# Side-chain edits to a minibinder against a bacterial acyltransferase

The site on this bacterial acyltransferase posed a mixed chemical problem. Its strands presented greasy side chains, which suit burial, while its loops held charged residues and exposed backbone, which need polar partners when water is displaced. A 73-residue helical minibinder had to accommodate both. All structures and effects on binding were computed predictions, not measurements.

Target sequence: MSFAKGIDIRSPHLVEIGHHVSFGKNFTCEVDVRIGNHVLVSSNVSFIGKDHPFEDPSTTVYEAARLDNSFVEVGSDVLIGFGSIIVGSVRVGDGCIIGAGSVVVQDLPPYTVCAGVPAKPIRPRYRHSSEGELQPESPPERVD

Starting binder sequence: HHYDLENLSEDEAIRLQQEIALSMVRNGASEEMREEINEVGAALTEGESPEEFIRKLREFVEKYGDKFPFLHQ

Computed backbone of the complex, before any changes:
Amino acid sequence: MSFAKGIDIRSPHLVEIGHHVSFGKNFTCEVDVRIGNHVLVSSNVSFIGKDHPFEDPSTTVYEAARLDNSFVEVGSDVLIGFGSIIVGSVRVGDGCIIGAGSVVVQDLPPYTVCAGVPAKPIRPRYRHSSEGELQPESPPERVD
Amino acid sequence: HHYDLENLSEDEAIRLQQEIALSMVRNGASEEMREEINEVGAALTEGESPEEFIRKLREFVEKYGDKFPFLHQ
């Protein structure tokens, strides 16, 4: 087996994928990844590493290399919409719904609908009851 | 990449939208541009045919394409 010079075989070094996880076509991943259970990753989704801030004079070459150790952690009961890009390092909370065409560059809170460029929380996934109480943290039964 | 905007396949259109959106995050973009690219992305998930998504994407590129050097090769 022959490798190009400078290939870092440590990335991704961790790929952990739970049960009932599906991927659409053209999924790509360049980072360490952990995905929980009951996750739908739609077509054309990419998990990529963080860009180095090239114009930041406070960043040394050593610090830049450490930024290349990106990861993406996705909880359970998550939908990642078509064509979304997740730029590590980020953690996508349990129960997140990520809208199509989103660019995720920050951690996303659990049980939240998020979307946009960059992705932001839009609304809770489950609305308040008529009595003003939030639903329990246990989600409704999921269908994968 | 060189894109033929009159003959985008669905996969090419998704890739083009992705390159635009990533560039906007990395290089900055106006609030107006962010709102409009969000509308393009939303068309992809609403169960509409890819033609509506492609149309919205083409309209975006016609309006803002000069801001993306990779489109002018």

Each step edited the working design, initially the starting binder, and was compared with it. Edits were carried forward only where stated. Edited positions always belong to the binder, whose first helix includes positions 11 to 26 and whose second includes 34 to 45.

## Step 1

Aspartate 11 to asparagine, arginine 26 to lysine, isoleucine 37 to methionine and leucine 44 to isoleucine made predicted binding much weaker. No reliable pose emerged. Neutralizing Asp11 precluded its salt bridge to target Lys25, and the reshaped side chains at 37 and 44 may have fitted target Val117, Phe82 and Ala100 less well.

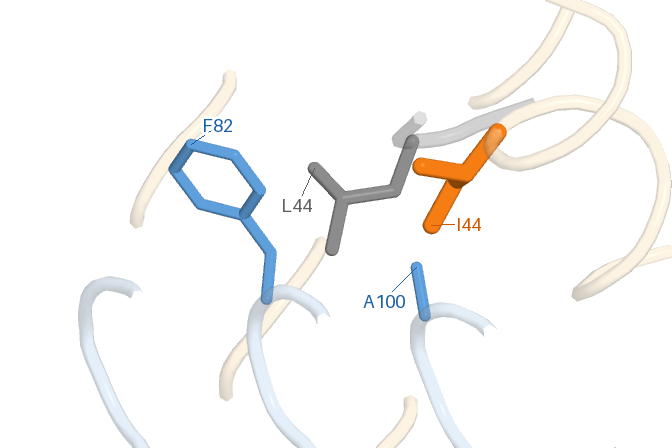
Leucine 44 to isoleucine near target Phe82 and Ala100, with the old side chain gray, the new orange and the target blue. Each close-up shows one of several predicted models, with close polar atoms joined by dashes; only those that persist from model to model count as bonds in the text.

## Step 2

With aspartate 11 to serine, leucine 22 to phenylalanine, valine 25 to tryptophan and arginine 34 to leucine, the modelled interface deteriorated sharply. Placement became uncertain. Leu22 had rested on target Ile48, and Val25 on target Val103, Val117 and Pro118, where large rings may not have fitted.

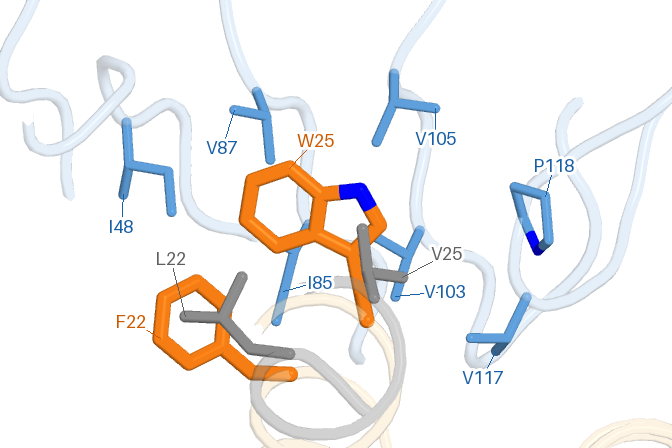
Leucine 22 to phenylalanine and valine 25 to tryptophan near target Ile48, Val103 and Val117.

## Step 3

The calculation strongly disfavored glutamine 17 to isoleucine, arginine 26 to aspartate, glycine 41 to alanine and alanine 42 to glutamate. Arg26 had formed a salt bridge with target Asp51, which an aspartate would probably repel, although no dependable pose showed this.

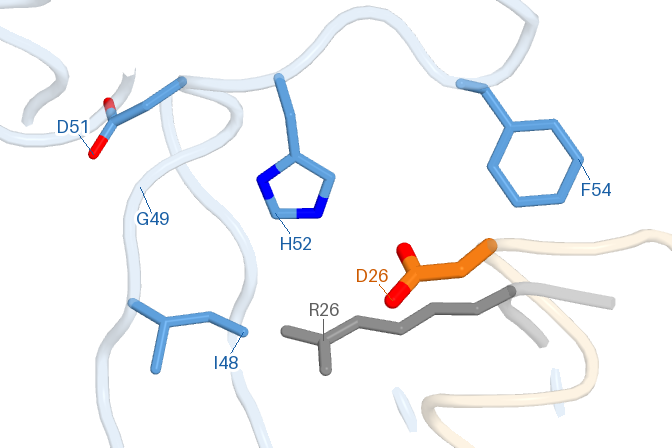
Arginine 26 to aspartate near target Asp51.

## Step 4

Threonine 45 to isoleucine, glutamate 48 to leucine and aspartate 66 to lysine greatly weakened predicted binding, leaving the pose unresolved. Thr45 had only grazed target Phe82, and the other two lacked stable target contacts, so the contacts offered no explanation.

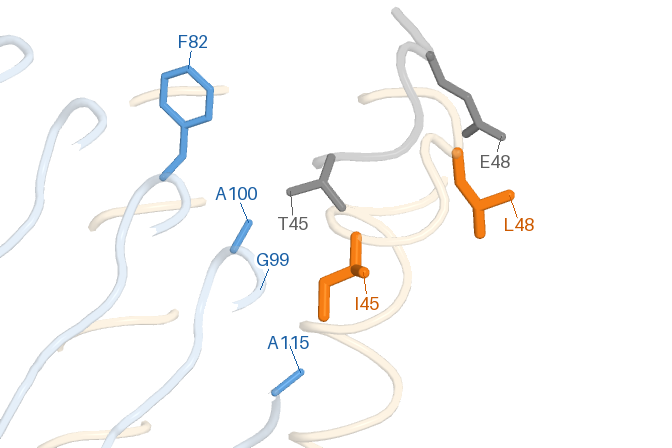
Threonine 45 to isoleucine and glutamate 48 to leucine, with target Phe82 and Ala100.

## Step 5

Glutamine 18 to leucine, valine 25 to serine, arginine 34 to asparagine and leucine 44 to alanine were heavily disfavored by the calculation. No trustworthy pose remained. Gln18 had hydrogen-bonded to the backbone of target Asn44 and Gly83, which a leucine side chain cannot do, while Ser25 and Ala44 offered less nonpolar surface to bury.

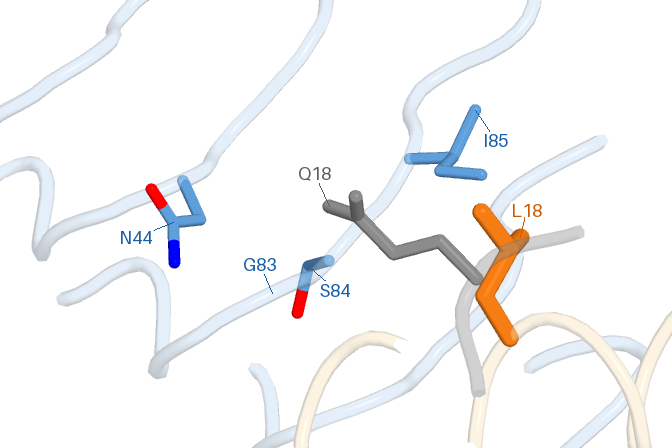
Glutamine 18 to leucine near target Asn44, Gly83 and Ile85.

## Step 6

After isoleucine 14 to methionine, glutamine 18 to proline, leucine 22 to glycine and arginine 26 to methionine, predicted binding was far weaker. The binder could not be placed reliably. Proline and glycine tend to destabilize helices, and the side chains that had met target Gly83, Ile48 and Asp51 were gone.

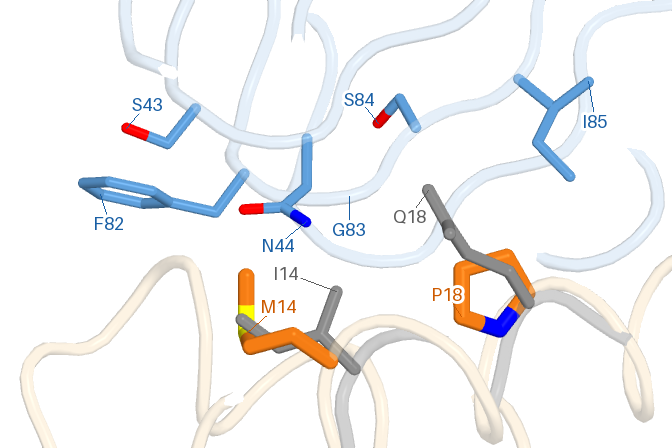
Glutamine 18 to proline and isoleucine 14 to methionine, overlaid on the earlier pose near target Asn44 and Gly83.

## Step 7

Glutamine 17 to alanine, methionine 24 to isoleucine, arginine 26 to methionine and alanine 42 to leucine caused a large deterioration of the modelled interface. The pose was doubtful. Gln17 had hydrogen-bonded to the backbone of target Gly101 and Arg26 had paired with target Asp51, polar roles that the replacement side chains could not fill.

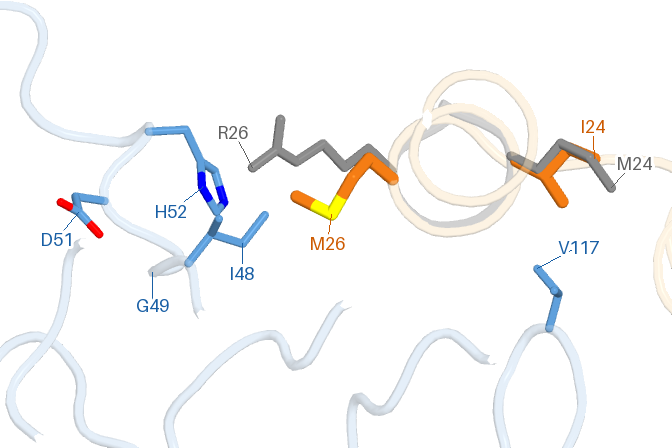
Arginine 26 to methionine and methionine 24 to isoleucine near target Asp51 and Val117.

## Step 8

Predicted binding fell steeply with glutamine 18 to methionine, leucine 22 to lysine and glycine 41 to alanine. No secure pose was found. Methionine lacked the amide that had engaged the target backbone, and lysine would have brought a charge beside nonpolar target Ile48.

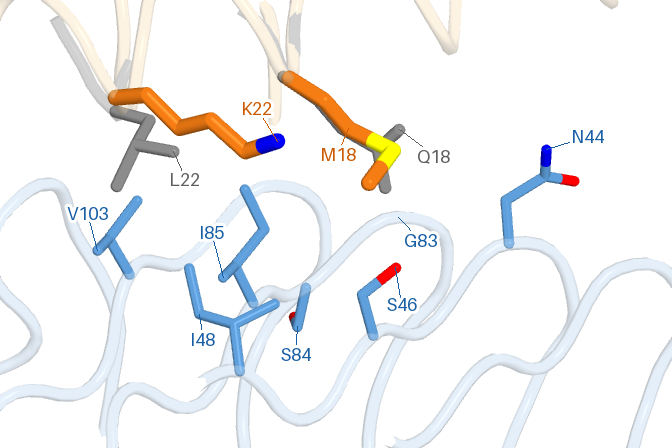
Glutamine 18 to methionine and leucine 22 to lysine, overlaid on the earlier pose near target Asn44 and Ile48.

## Step 9

With glutamine 17 to tyrosine, arginine 34 to tyrosine and aspartate 66 to lysine, the modelled interface improved greatly. All were carried forward.

Tyr17 kept the hydrogen bond to target Gly101 and also packed against it, plausibly because glycine leaves room for a flat ring. Tyr34 lay on target Val117 and Pro118, which Arg34 had merely brushed. Binder Val25 also reached target Val105, while Gln18 stopped packing on target Gly83. Lys66 made no lasting contact, making the tyrosines the likelier contributors.

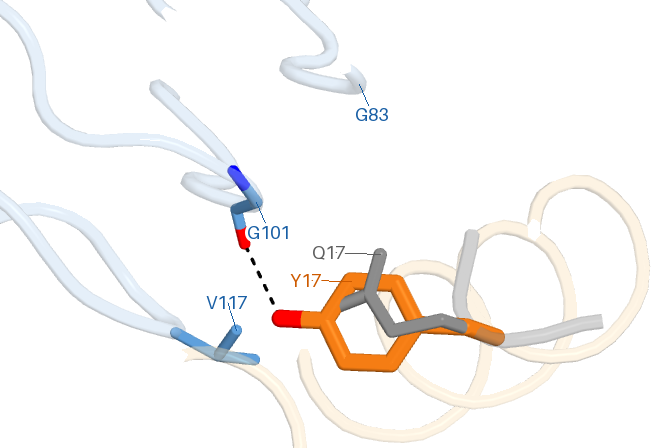
Glutamine 17 to tyrosine near target Gly83, Gly101 and Val117.

## Step 10

Alanine 21 to leucine, leucine 22 to isoleucine, arginine 26 to leucine and leucine 44 to methionine left predicted binding much weaker. The pose was indeterminate. Ala21 had sat against target Val117, perhaps without room for leucine, and Leu26 could replace neither the salt bridge to target Asp51 nor the hydrogen bond to the target's Lys50 backbone.

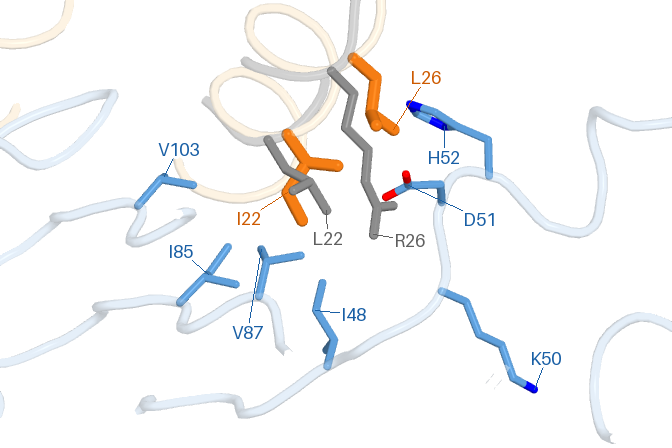
Arginine 26 to leucine and leucine 22 to isoleucine, overlaid on the earlier pose near target Asp51 and Ile48.

## Step 11

Isoleucine 14 to leucine, glycine 41 to alanine and threonine 45 to isoleucine left the modelled interface rated about the same. Leu14 added target Gly83 to the existing packing on Asn44 and Phe82. Ile45 reached target Ala100, which Ala41, like the glycine before it, only skimmed. The extra packing brought no evident advantage.

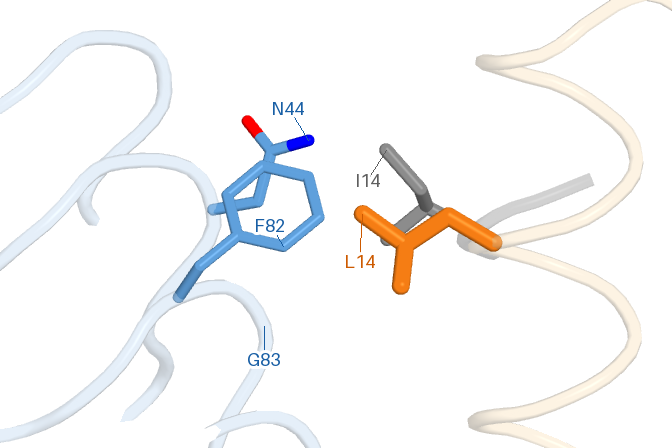
Isoleucine 14 to leucine near target Asn44, Phe82 and Gly83.

## Step 12

Leucine 5 to isoleucine, isoleucine 14 to leucine, methionine 24 to isoleucine and glycine 41 to alanine made predicted binding stronger. All were carried forward.

Leu14 again reached target Gly83, and Ala41 made only glancing contacts. Binder Leu44 shifted from target Phe82 to Ala100 and Gly101, Thr45 hydrogen-bonded to the target's Ala100 backbone, and Tyr34 let go of target Val117. The difference from step 11 lay in retaining Thr45 and adding Ile5 and Ile24. Neither isoleucine steadily touched the target, so any effect of theirs was probably indirect.

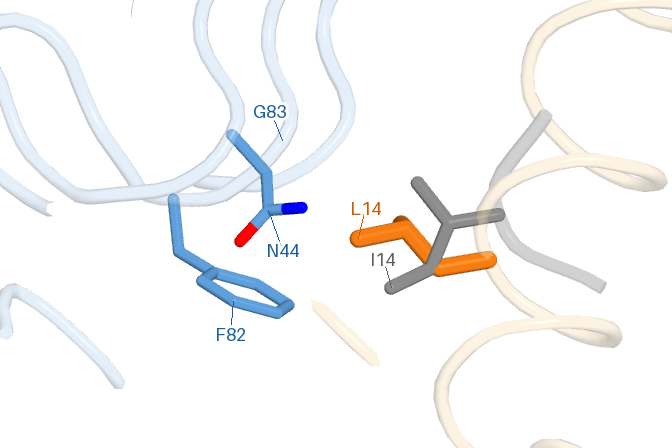
Isoleucine 14 to leucine, with target Asn44, Phe82 and Gly83.

## Step 13

The calculation strongly disfavored leucine 14 to phenylalanine, glutamine 18 to valine and asparagine 38 to alanine. No credible pose resulted. The amides of Gln18 and Asn38 had lain at the target backbone, hydrogen-bonding to Asn44 and Gly83 and to Val117 respectively, and their removal may have left it without partners.

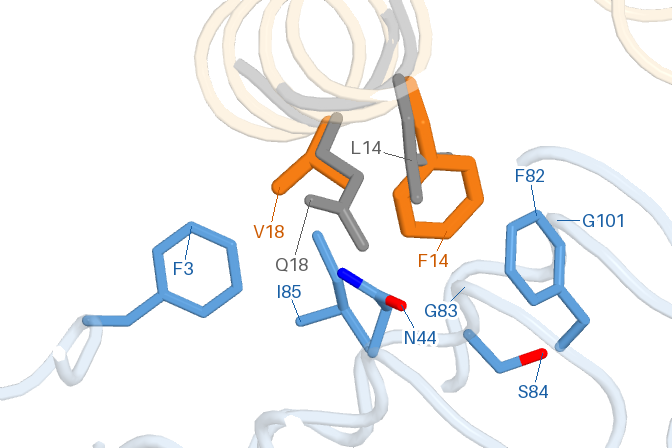
Leucine 14 to phenylalanine and glutamine 18 to valine, overlaid on the earlier pose near target Asn44, Phe82 and Gly83.

## Step 14

Following glutamine 18 to leucine, leucine 22 to valine, alanine 41 to glycine and alanine 43 to leucine, the modelled interface deteriorated severely. Its geometry was uncertain. The Gln18 amide was again missing, and the shorter Val22 may have failed to reach target Ile48.

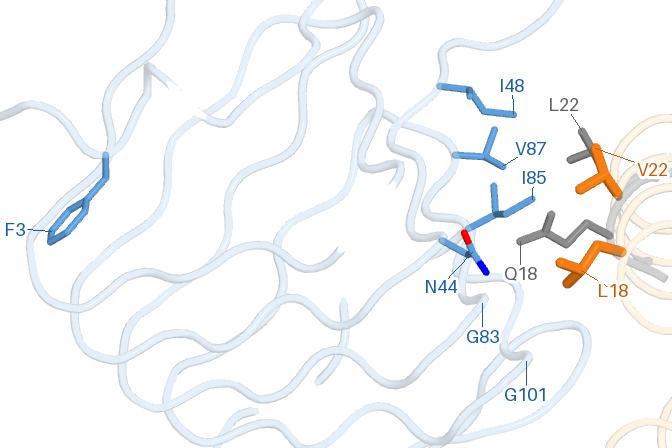
Glutamine 18 to leucine and leucine 22 to valine near target Asn44, Gly83 and Ile48.

## Step 15

Tyrosine 17 to glycine, glutamine 18 to methionine and glutamate 48 to tyrosine weakened predicted binding greatly. Gly17 lost hold of target Gly101. Met18 still packed on target Ile85 but made no hydrogen bonds, suggesting that packing alone could not replace glutamine. Binder Thr45 also lost its hydrogen bond, and new packing of Tyr48, a loop residue, on target Phe82 did not compensate.

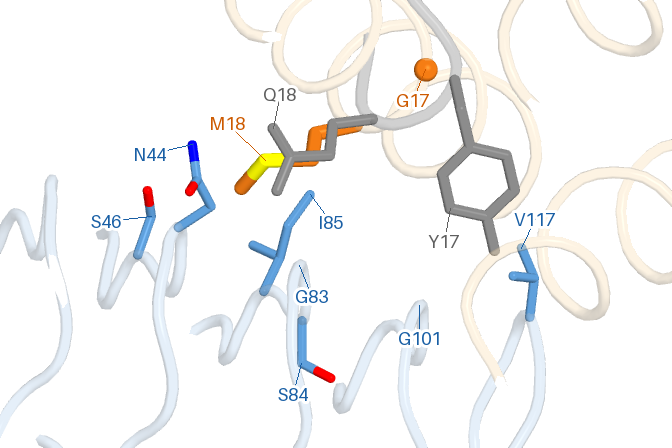
Glutamine 18 to methionine and tyrosine 17 to glycine near target Asn44, Ile85 and Gly101.

## Step 16

Leucine 14 to isoleucine, tyrosine 17 to glutamine and tyrosine 34 to arginine, all reversions, were heavily disfavored by the calculation. Ile14 retained only target Asn44, and Gln17 scarcely met target Gly83 and Gly101. Arg34 traded packing on target Pro118 for a hydrogen bond to the Val117 backbone. Lys66 was still present, which suggested that the gain in step 9 had involved one or both tyrosines.

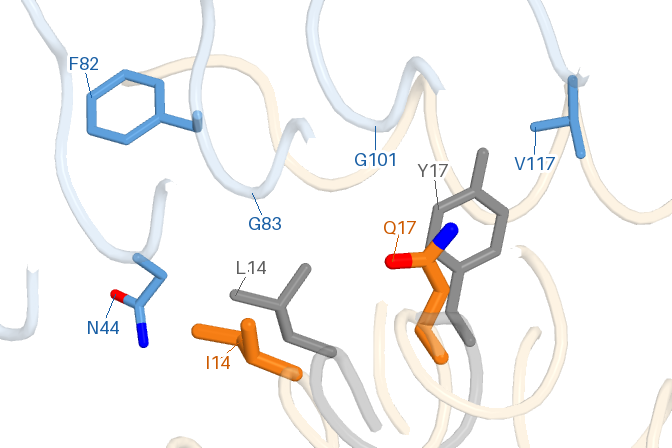
Leucine 14 to isoleucine and tyrosine 17 to glutamine near target Asn44, Phe82 and Gly101.

## Step 17

Predicted binding was essentially unchanged by leucine 14 to isoleucine, arginine 15 to serine, threonine 45 to methionine and glutamate 48 to leucine. Ile14 kept the contacts of Leu14, pointing to the tyrosines as the main loss in step 16. Met45 exchanged a hydrogen bond for packing on target Gly99, Ala100 and Ala115, perhaps an even trade. Positions 15 and 48 remained without stable contacts.

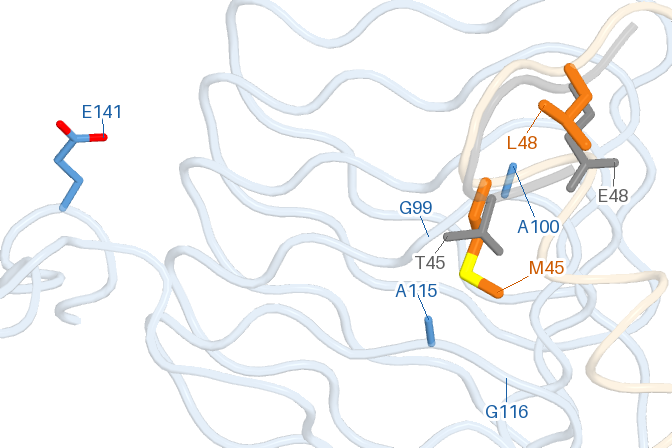
Threonine 45 to methionine and glutamate 48 to leucine, with target Gly99, Ala100 and Ala115.

## Step 18

Tyrosine 17 to valine, leucine 22 to asparagine, leucine 44 to isoleucine and glycine 47 to alanine made predicted binding far weaker. The pose could not be trusted. Valine lacked the ring and hydroxyl that had suited target Gly101, and polar Asn22 was probably a poor match for target Ile48.

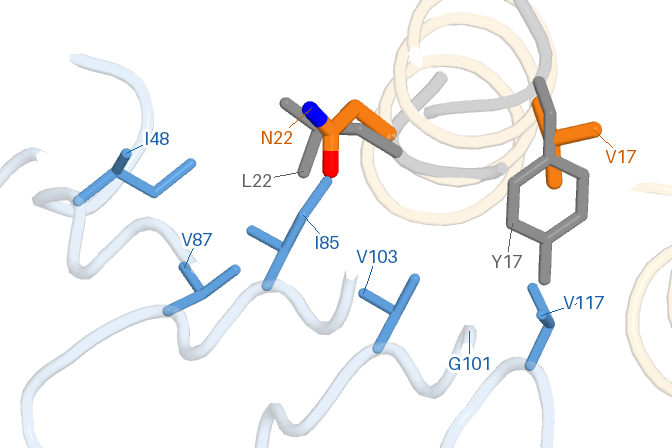
Leucine 22 to asparagine and tyrosine 17 to valine, overlaid on the earlier pose near target Ile48 and Gly101.

## The final design and the target's preferences

The best design came from step 12 and included the edits of step 9. Its interface was confidently modelled, and its predicted binding was far stronger than that of the starting binder.

Final binder sequence: HHYDIENLSEDEALRLYQEIALSIVRNGASEEMYEEINEVAAALTEGESPEEFIRKLREFVEKYGKKFPFLHQ

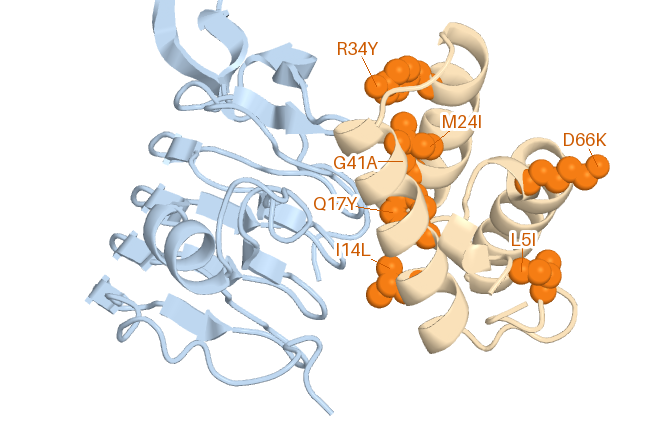
The final complex, with the target pale blue, the binder pale orange and side chains that differ from the start as orange spheres.

Because edits came in groups, individual preferences remained inferences. The predictions favored tyrosines at binder positions 17 and 34, against target Gly101 and Pro118. They favored polar partners for the loops: Gln18 for the backbone of target Asn44 and Gly83, Asn38 for that of Val117, and Arg26 for Gly49 and the acidic Asp51.

The nonpolar surface suited aliphatic side chains of modest size: binder Leu22 on target Ile48, Ala21 and Ile37 on Val117, Val25 among Val103, Val105, Val117 and Pro118, and Leu44 on Ala100 and Gly101. Position 14 accepted leucine or isoleucine, and position 45 appeared to tolerate threonine, methionine or isoleucine.

Every variant that replaced Gln18, Leu22, Val25, Arg26 or Leu44 was strongly disfavored. The predictions thus argued against swapping the polar anchors for greasy residues, placing charges or large rings in the aliphatic patch, and removing the tyrosines.